Client: The target is the zinc-dependent sulfurtransferase SufU from Bacillus subtilis: MSFNANLDTLYRQVIMDHYKNPRNKGVLNDSIVVDMNNPTCGDRIRLTMKLDGDIVEDAKFEGEGCSISMASASMMTQAIKGKDIETALSMSKIFSDMMQGKEYDDSIDLGDIEALQGVSKFPARIKCATLSWKALEKGVAKEEGGN

The starting minibinder is: SEKRRRYLEAYEKYRDEFYRYARRIERGIVSFSRFRKAMLRIVDAKGDREAYDIIQDMLFDFENYYFEYLARTGRKGLSAREILELLEEYLDSL

A model of the two together, with the target as the first chain:
């Protein structure tokens, strides 16, 4: 069955809410800037982040794409704000495991991101869901050289 | 199913306008995002808020079917007409 046809009503509502009412939509000035795209489906995202030491002080995104990629970016930015980099990268690893259908560490509260777990059943949508997390990883890697 | 009936009723109401849009598009491929925006704009122009909400839900649910179709067939994208034909297939499958 398709992802949408068999979705828990709650998870569908959470994804749609983040798509319609994205959190942290925008661009930060004087920030780490990462542009990512998924050429297969035409998704593109710009992630901007400010760090205070090893804490993600603020994160915003702009972009265009499918409902899954935009909702995932909204959920990701909401989850990582106020977290240290190590925790944010741990969340990225947990999400990757979730998308692969593997068991994942459920001791870290992923918040609304859990609504995306059903995406693992649809390989064509996994890249949509992971795009923003790859942007996070790239942004952290860029900063290692500067600080 | 109740979902099928609701989606079909709203879709059939604007089907002719949707196909008119598809005929105006010369380029063969349109992104799903642009296609969705165009369909919702057509309904919004008529001020039909009930149909707008139903079509929005329909397209949200259809999105996965669309991308699974591209993956299954190896297609990089579809024309607006092809998307409408696929949408009708999806609705019949509900």
């Amino acid at each position: 069955m398709s992802f949408n046809a068999n979705l828990d009503t709650l998870y569908r509502q959470v994804i749609m809410d983040h798509y319609k009412n994205p959190r942290n939509k925008g661009v930060l000035n004087d920030s780490i800037v990462v542009d990512m795209n998924n050429p297969t489906c035409g998704d593109r995202i710009r992630l901007t982040m400010k760090l205070d030491g090893d804490i993600v002080e603020d994160a915003k995104f702009e972009g265009e794409g499918c409902s899954i990629s935009m909702a995932s970016a909204s959920m990701m930015t909401q989850a990582i704000k106020g977290k240290d980099i190590e925790t944010a990268l741990s969340m990225s690893k947990i999400f990757s495991d979730m998308m692969q259908g593997k068991e994942y560490d459920d001791s870290i509260d992923l918040g609304d991101i859990e609504a995306l777990q059903g995406v693992s059943k649809f390989p064509a949508r996994i890249k949509c869901a992971t795009l923003s997390w790859k942007a996070l990883e790239k942004g952290v890697a860029k900063e290692e050289g500067g600080n | 199913s109740e979902k099928r009936r609701r989606y079909l009723e709203a879709y059939e109401k604007y089907r002719d306008e949707f196909y008119r849009y598809a005929r105006r598009i010369e380029r063969g491929i349109v992104s799903f995002s642009r296609f969705r925006k165009a369909m919702l704009r057509i309904v919004d122009a008529k001020g039909d808020r009930e149909a707008y909400d139903i079509i929005q839900d329909m397209l949200f649910d259809f999105e996965n079917y669309y991308f699974e179709y591209l993956a299954r067939t190896g297609r990089k994208g579809l024309s607006a007409r092809e998307i409408l034909e696929l949408l009708e297939e999806y609705l019949d499958s509900l």

Consultant: Every structure and binding outcome here comes from computation, not measurement.

Client: Do the binder changes N64D and S79T undermine what the starting design does well?

Consultant: No, this candidate is predicted to keep pace. N64 touches target F122 and hydrogen-bonds to target R125; D64 trades both for a salt bridge to R125, apparently an even exchange. Loop position 79 has no stable contact either way. The start remains our baseline.

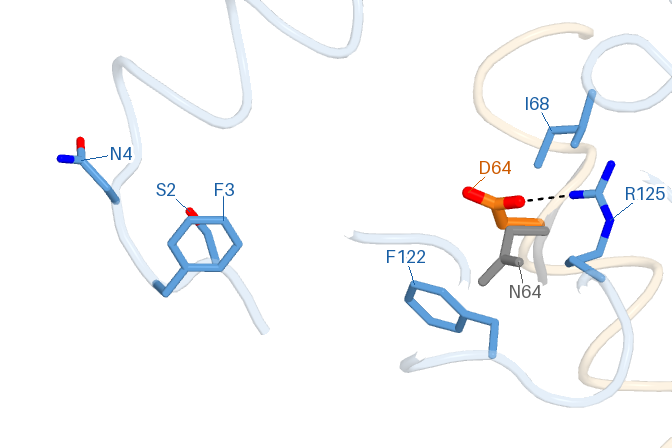
N64D near target F122 and R125, with the old side chain gray, the new one orange and target residues blue. Only one of the repeated predictions is pictured each time, with dashes for its possible hydrogen bonds; a bond that most other predictions lack is treated as absent in the text.

Client: Should N64F with E68V be considered a downgrade?

Consultant: Yes, a predicted downgrade. Both helix 3 positions leave target F122 for target F3, the hydrogen bond from 64 to target R125 disappears, and the binder shifts. The greasier pair may favor a different seating.

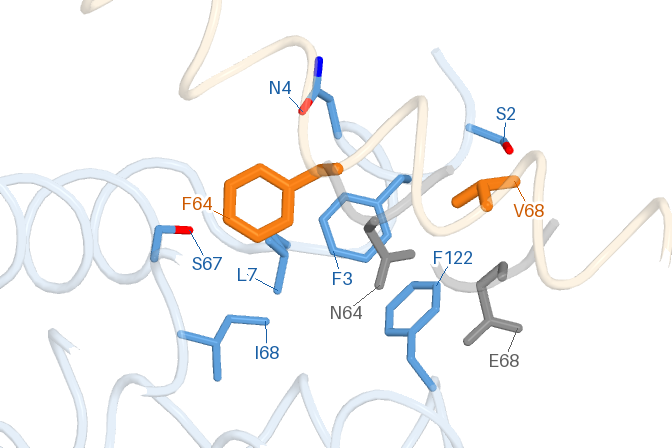
N64F and E68V, with target F3, L7, I68 and F122.

Client: How would you describe the impact of S31F, Q56F and D57E on binding?

Consultant: Positive, the prediction says. Loop residue 31 gains contact with target C41 and G42. F56 gives up a hydrogen bond to target K20 but lies against both Y19 and K20, and the longer E57 forms a salt bridge with target R12, which D57 only grazed. No single change can take the credit; all three enter the baseline.

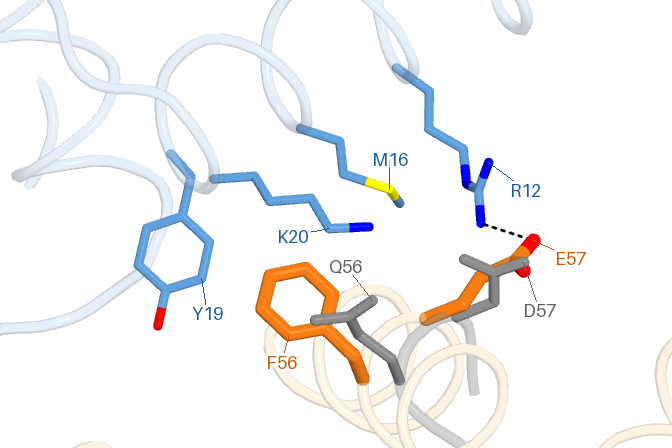
Q56F and D57E, with target R12, M16, Y19 and K20.

Client: Do F31S and F67M undermine that baseline?

Consultant: No, they keep pace in the model, and the baseline stays. S31 lets go of target C41 and G42, while M67 covers target C41 and R125 as F67 did, suggesting methionine can stand in for the ring.

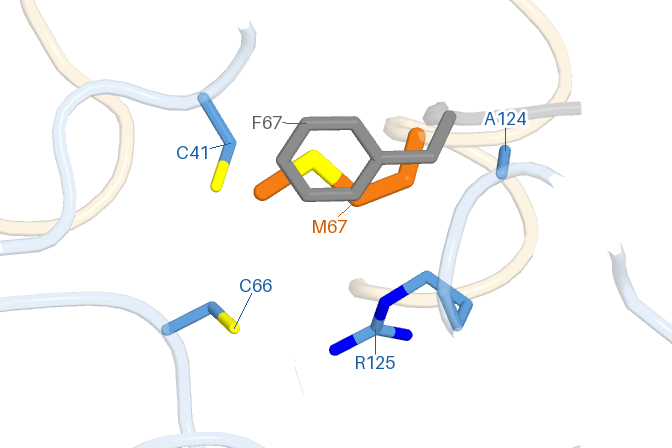
F67M, with target C41, C66 and R125.

Client: Is the candidate with R36L, F67D and E68M a downgrade?

Consultant: Yes, a severe one, with no reliable binding arrangement predicted. In the baseline, R36 on helix 2 hydrogen-bonds to target Y19 and the G65 backbone, F67 covers target C41 and R125, and E68 meets target F122. Leucine cannot make those side-chain hydrogen bonds, and aspartate replaces a nonpolar surface with charge; either might contribute.

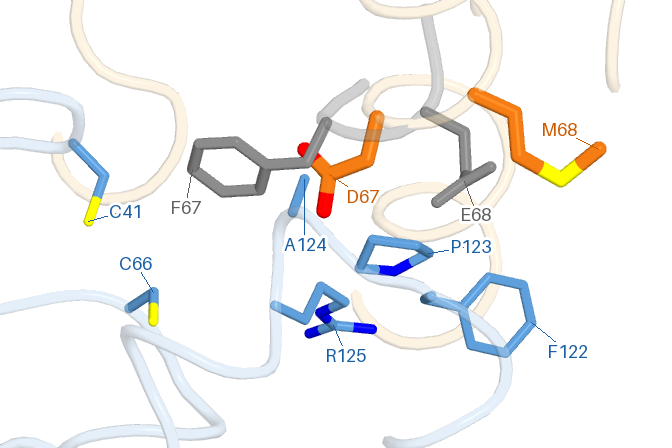
F67D and E68M, with target C41, C66, F122 and R125.

Client: What impact do F31S, K46S, D53E and F62A have?

Consultant: Negligible, by prediction, so none is kept. S31 loses target C41 and G42, while E53 turns a glancing contact with target K20 into a salt bridge, perhaps compensating. Positions 46 and 62 stay outside the interface.

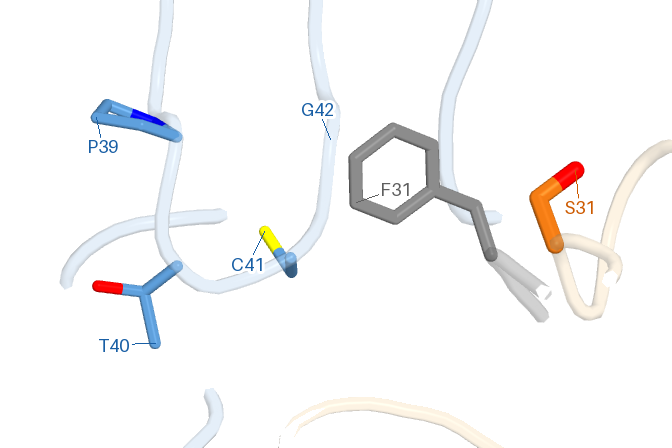
F31S, with target P39, T40, C41 and G42.

Client: Do I29P and K46L undermine the baseline?

Consultant: No, they are predicted to build on it, and both carry forward. Neither loop position 29 nor helix 2 position 46 holds the target before or after, so contacts don't explain the gain.

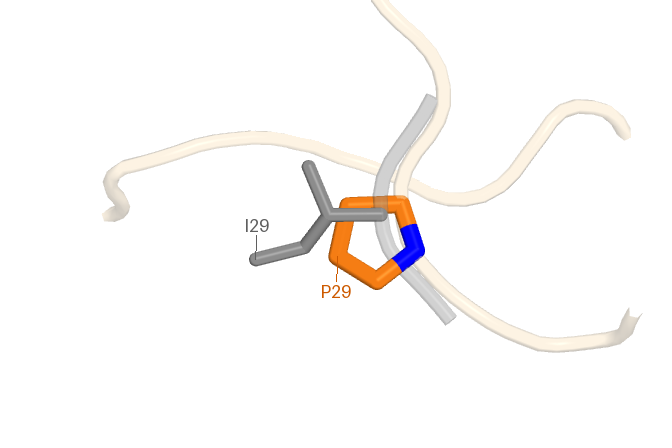
I29P, with no target residue close enough to draw.

Client: Would E12L, R20E, F31S and R72E count as a downgrade?

Consultant: Yes, a computed downgrade. Binder positions 12 and 20 make no lasting contact, and E72 only brushes the target's N-terminus. S31 loses target C41 and G42, and binder N64 moves from target F122 to F3. F31S is tolerated in earlier combinations, so it cannot simply take the blame.

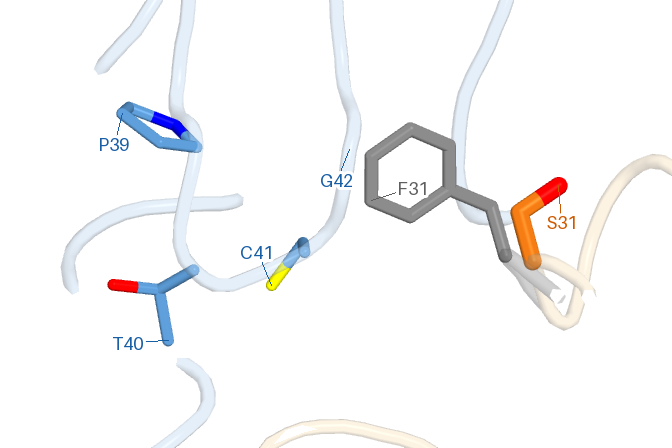
F31S beside target P39 through G42.

Client: How do E12R, R27D, F62A and Y90F affect binding?

Consultant: Positively, according to the model, and this becomes the baseline. Position 90 on helix 4 gives up its contact with target N4, and the other three have no stable contacts before or after. The interface offers no clear explanation.

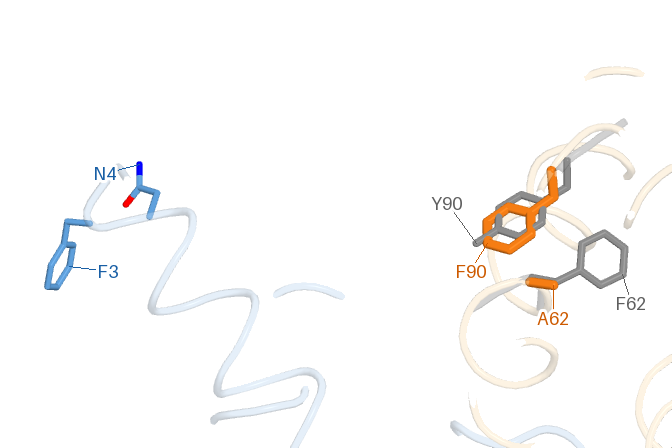
Y90F and F62A, with target F3 and N4.

Client: Do K3R, F31S, F56Y and F67L undermine the baseline's strengths?

Consultant: Yes, badly, in the prediction. Binder R3 keeps a positive charge near target R12, and S31 releases target C41 and G42. Y56 swaps target Y19 for M16, while the smaller L67 retains target C66 and R125 but loses C41. Uncovering C41 at both positions may matter, though binder K37 also loses its salt bridge to target E64.

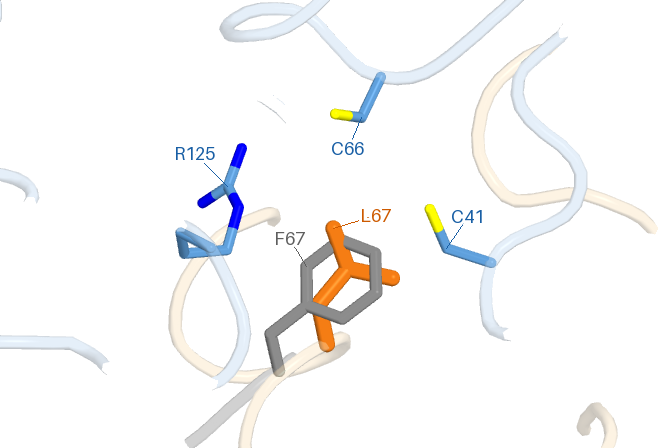
F67L, with target C41, C66 and R125.

Client: Should I consider K3Q, E57D, F60D and D61W a downgrade?

Consultant: Yes, a large predicted downgrade, with no dependable placement on the target. Baseline F60, on helix 3, nestles against target I15, M16, Y19 and S67, while E57 and D61 pair with target R12. Aspartate probably suits that largely nonpolar patch poorly, and tryptophan cannot replace a salt bridge.

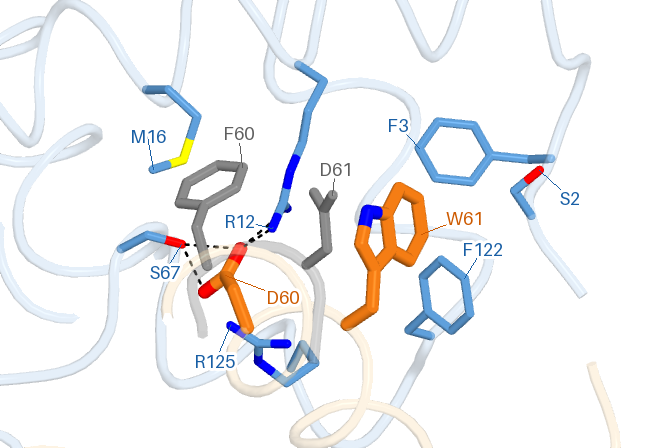
F60D and D61W, with target R12, M16 and S67.

Client: What is the impact of F56M and E68R?

Consultant: Negative, as modelled. M56 still meets target Y19 and K20, and R68 still meets target F122, so their own contacts explain little. Nearby, binder N64 loses its hold on F122, and binder E57 fits less closely against target R12.

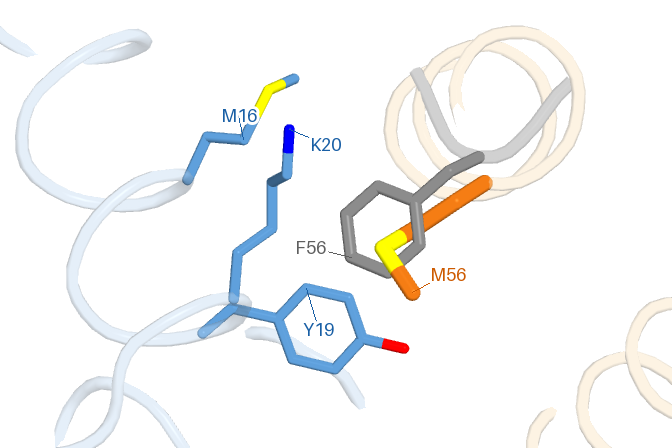
F56M, with target M16, Y19 and K20.

Client: Do S33Q, R34H, F60W and D61E undermine the baseline?

Consultant: Yes, predicted binding falls sharply. Q33 adds hydrogen bonds to the target backbone at C41 and G42, position 34 still skims target E64, and E61 keeps the salt bridge to target R12. W60 occupies the same patch and also reaches R12, but binder Y7 loses its hydrogen bond there. The larger ring may crowd its neighbors.

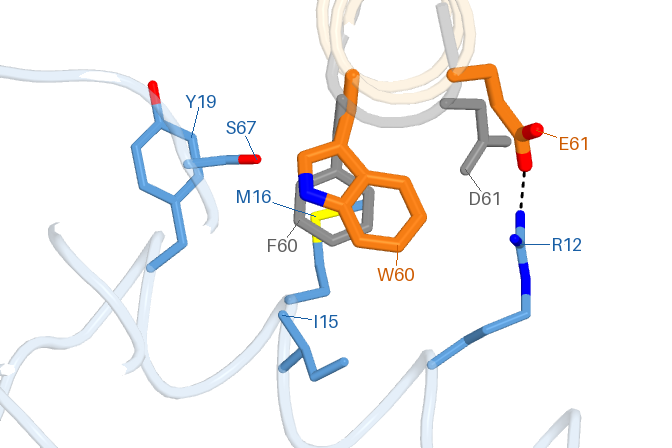
F60W and D61E, with target R12, I15, M16, Y19 and S67.

Client: Are F56W, E57Q, F60Y and E68L a downgrade together?

Consultant: Yes, a steep one, and no trustworthy complex is predicted. Q57 lacks the charge that pairs with target R12, both rings beside target Y19 grow, and the acid beside target F122 turns nonpolar. Crowding and lost charge pairing are plausible causes.

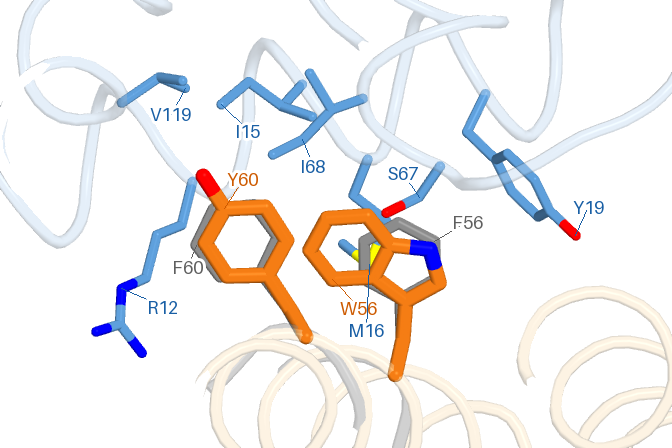
F60Y and F56W near target I15, M16 and Y19, with the old binder laid onto the new pose.

Client: How would you describe the effect of F31W, D61W, F67Q and E68W?

Consultant: Strongly negative, by computation. W31 keeps target C41 and G42 and adds T40, but W61 forfeits the salt bridge to target R12, Q67 loses both target cysteines, and W68 leaves target F122 for S2 and L7. The binder shifts, possibly to accommodate the bulk.

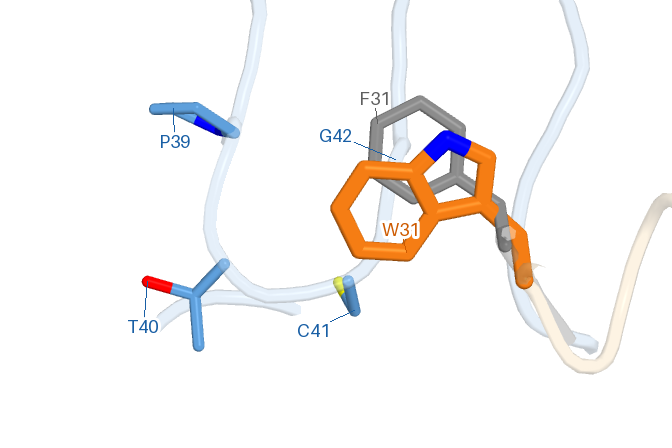
F31W, with target P39, T40, C41 and G42.

Client: Do K3E and D61E undermine the baseline?

Consultant: Yes, they are predicted to undermine it greatly. E3 removes a like-charge encounter between helix 1 and target R12, and E61 retains its salt bridge there, which both look harmless. Yet binder Y7 loses target R12, and binder F31 loses target C41 and G42. The longer acid may disturb the fit, but neither change appears alone.

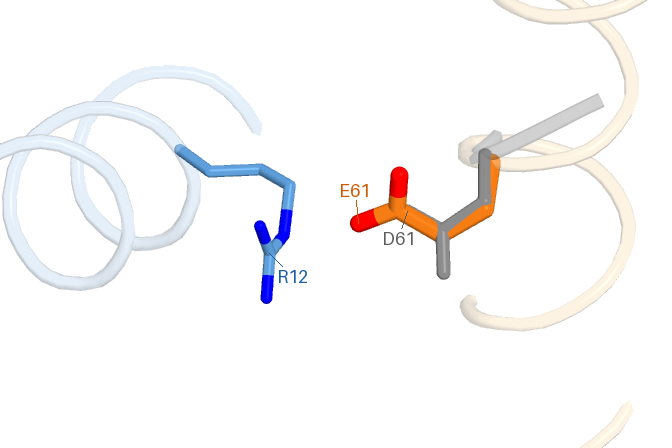
D61E, with target R12.

Client: Is the candidate with R24L, F31S, K37T and F56Y a downgrade?

Consultant: Yes, a major one in the model. Position 24 stays outside the interface, S31 loses target C41 and G42, and T37 drops the salt bridge to target E64. Y56 keeps target Y19 and K20 and adds M16, apparently too little to compensate.

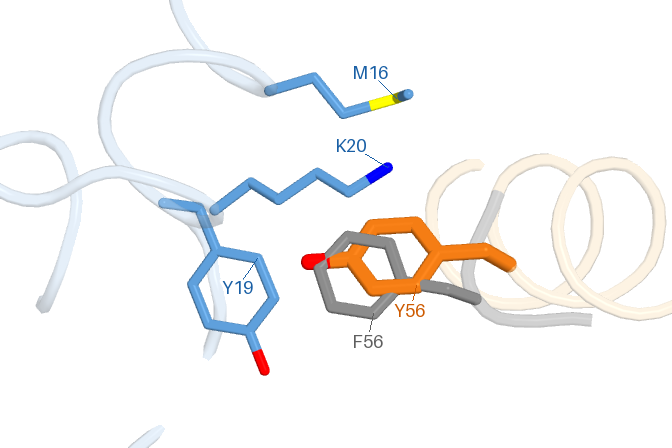
F56Y, with target M16, Y19 and K20.

Client: Which design is best overall?

Consultant: The one carrying E12R, R27D, I29P, S31F, K46L, Q56F, D57E, F62A and Y90F, predicted to bind far better than the start, with a confidently modelled interface: SEKRRRYLEAYRKYRDEFYRYARRIEDGPVFFSRFRKAMLRIVDALGDREAYDIIFEMLFDAENYYFEYLARTGRKGLSAREILELLEEFLDSL

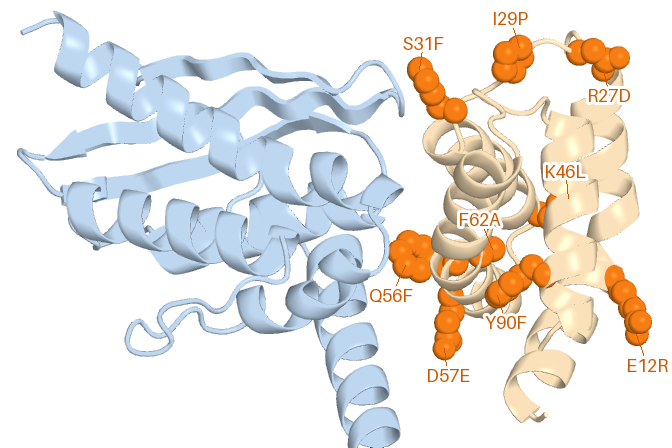
The final complex, with the target pale blue, the binder pale orange and side chains that differ from the start as orange spheres.

Client: What does this target want from a binder?

Consultant: The predictions favor a helix 3 that combines nonpolar contacts with well-placed acids. Binder F60 sits against target I15, M16 and Y19, F56 against target Y19 and K20, and F67 against target C41, C66 and R125; methionine seems tolerable at 67. Binder E57 and D61 pair with target R12, E63 engages target S67 and R125, and N64 and E68 meet target F122, with aspartate tolerated at 64.

On helix 2, they favor R36 hydrogen-bonding to target Y19 and G65, and K37 pairing with target E64. Binder F31 covers target C41 and G42, though some combinations manage without it.

They disfavor combinations that replace F60, enlarge D61, put polar residues at 67, make both 64 and 68 hydrophobic, or strip the charge from 36 or 37. Those changes all come in groups, so the warnings are inferences, and some predicted gains arise away from the contacts altogether.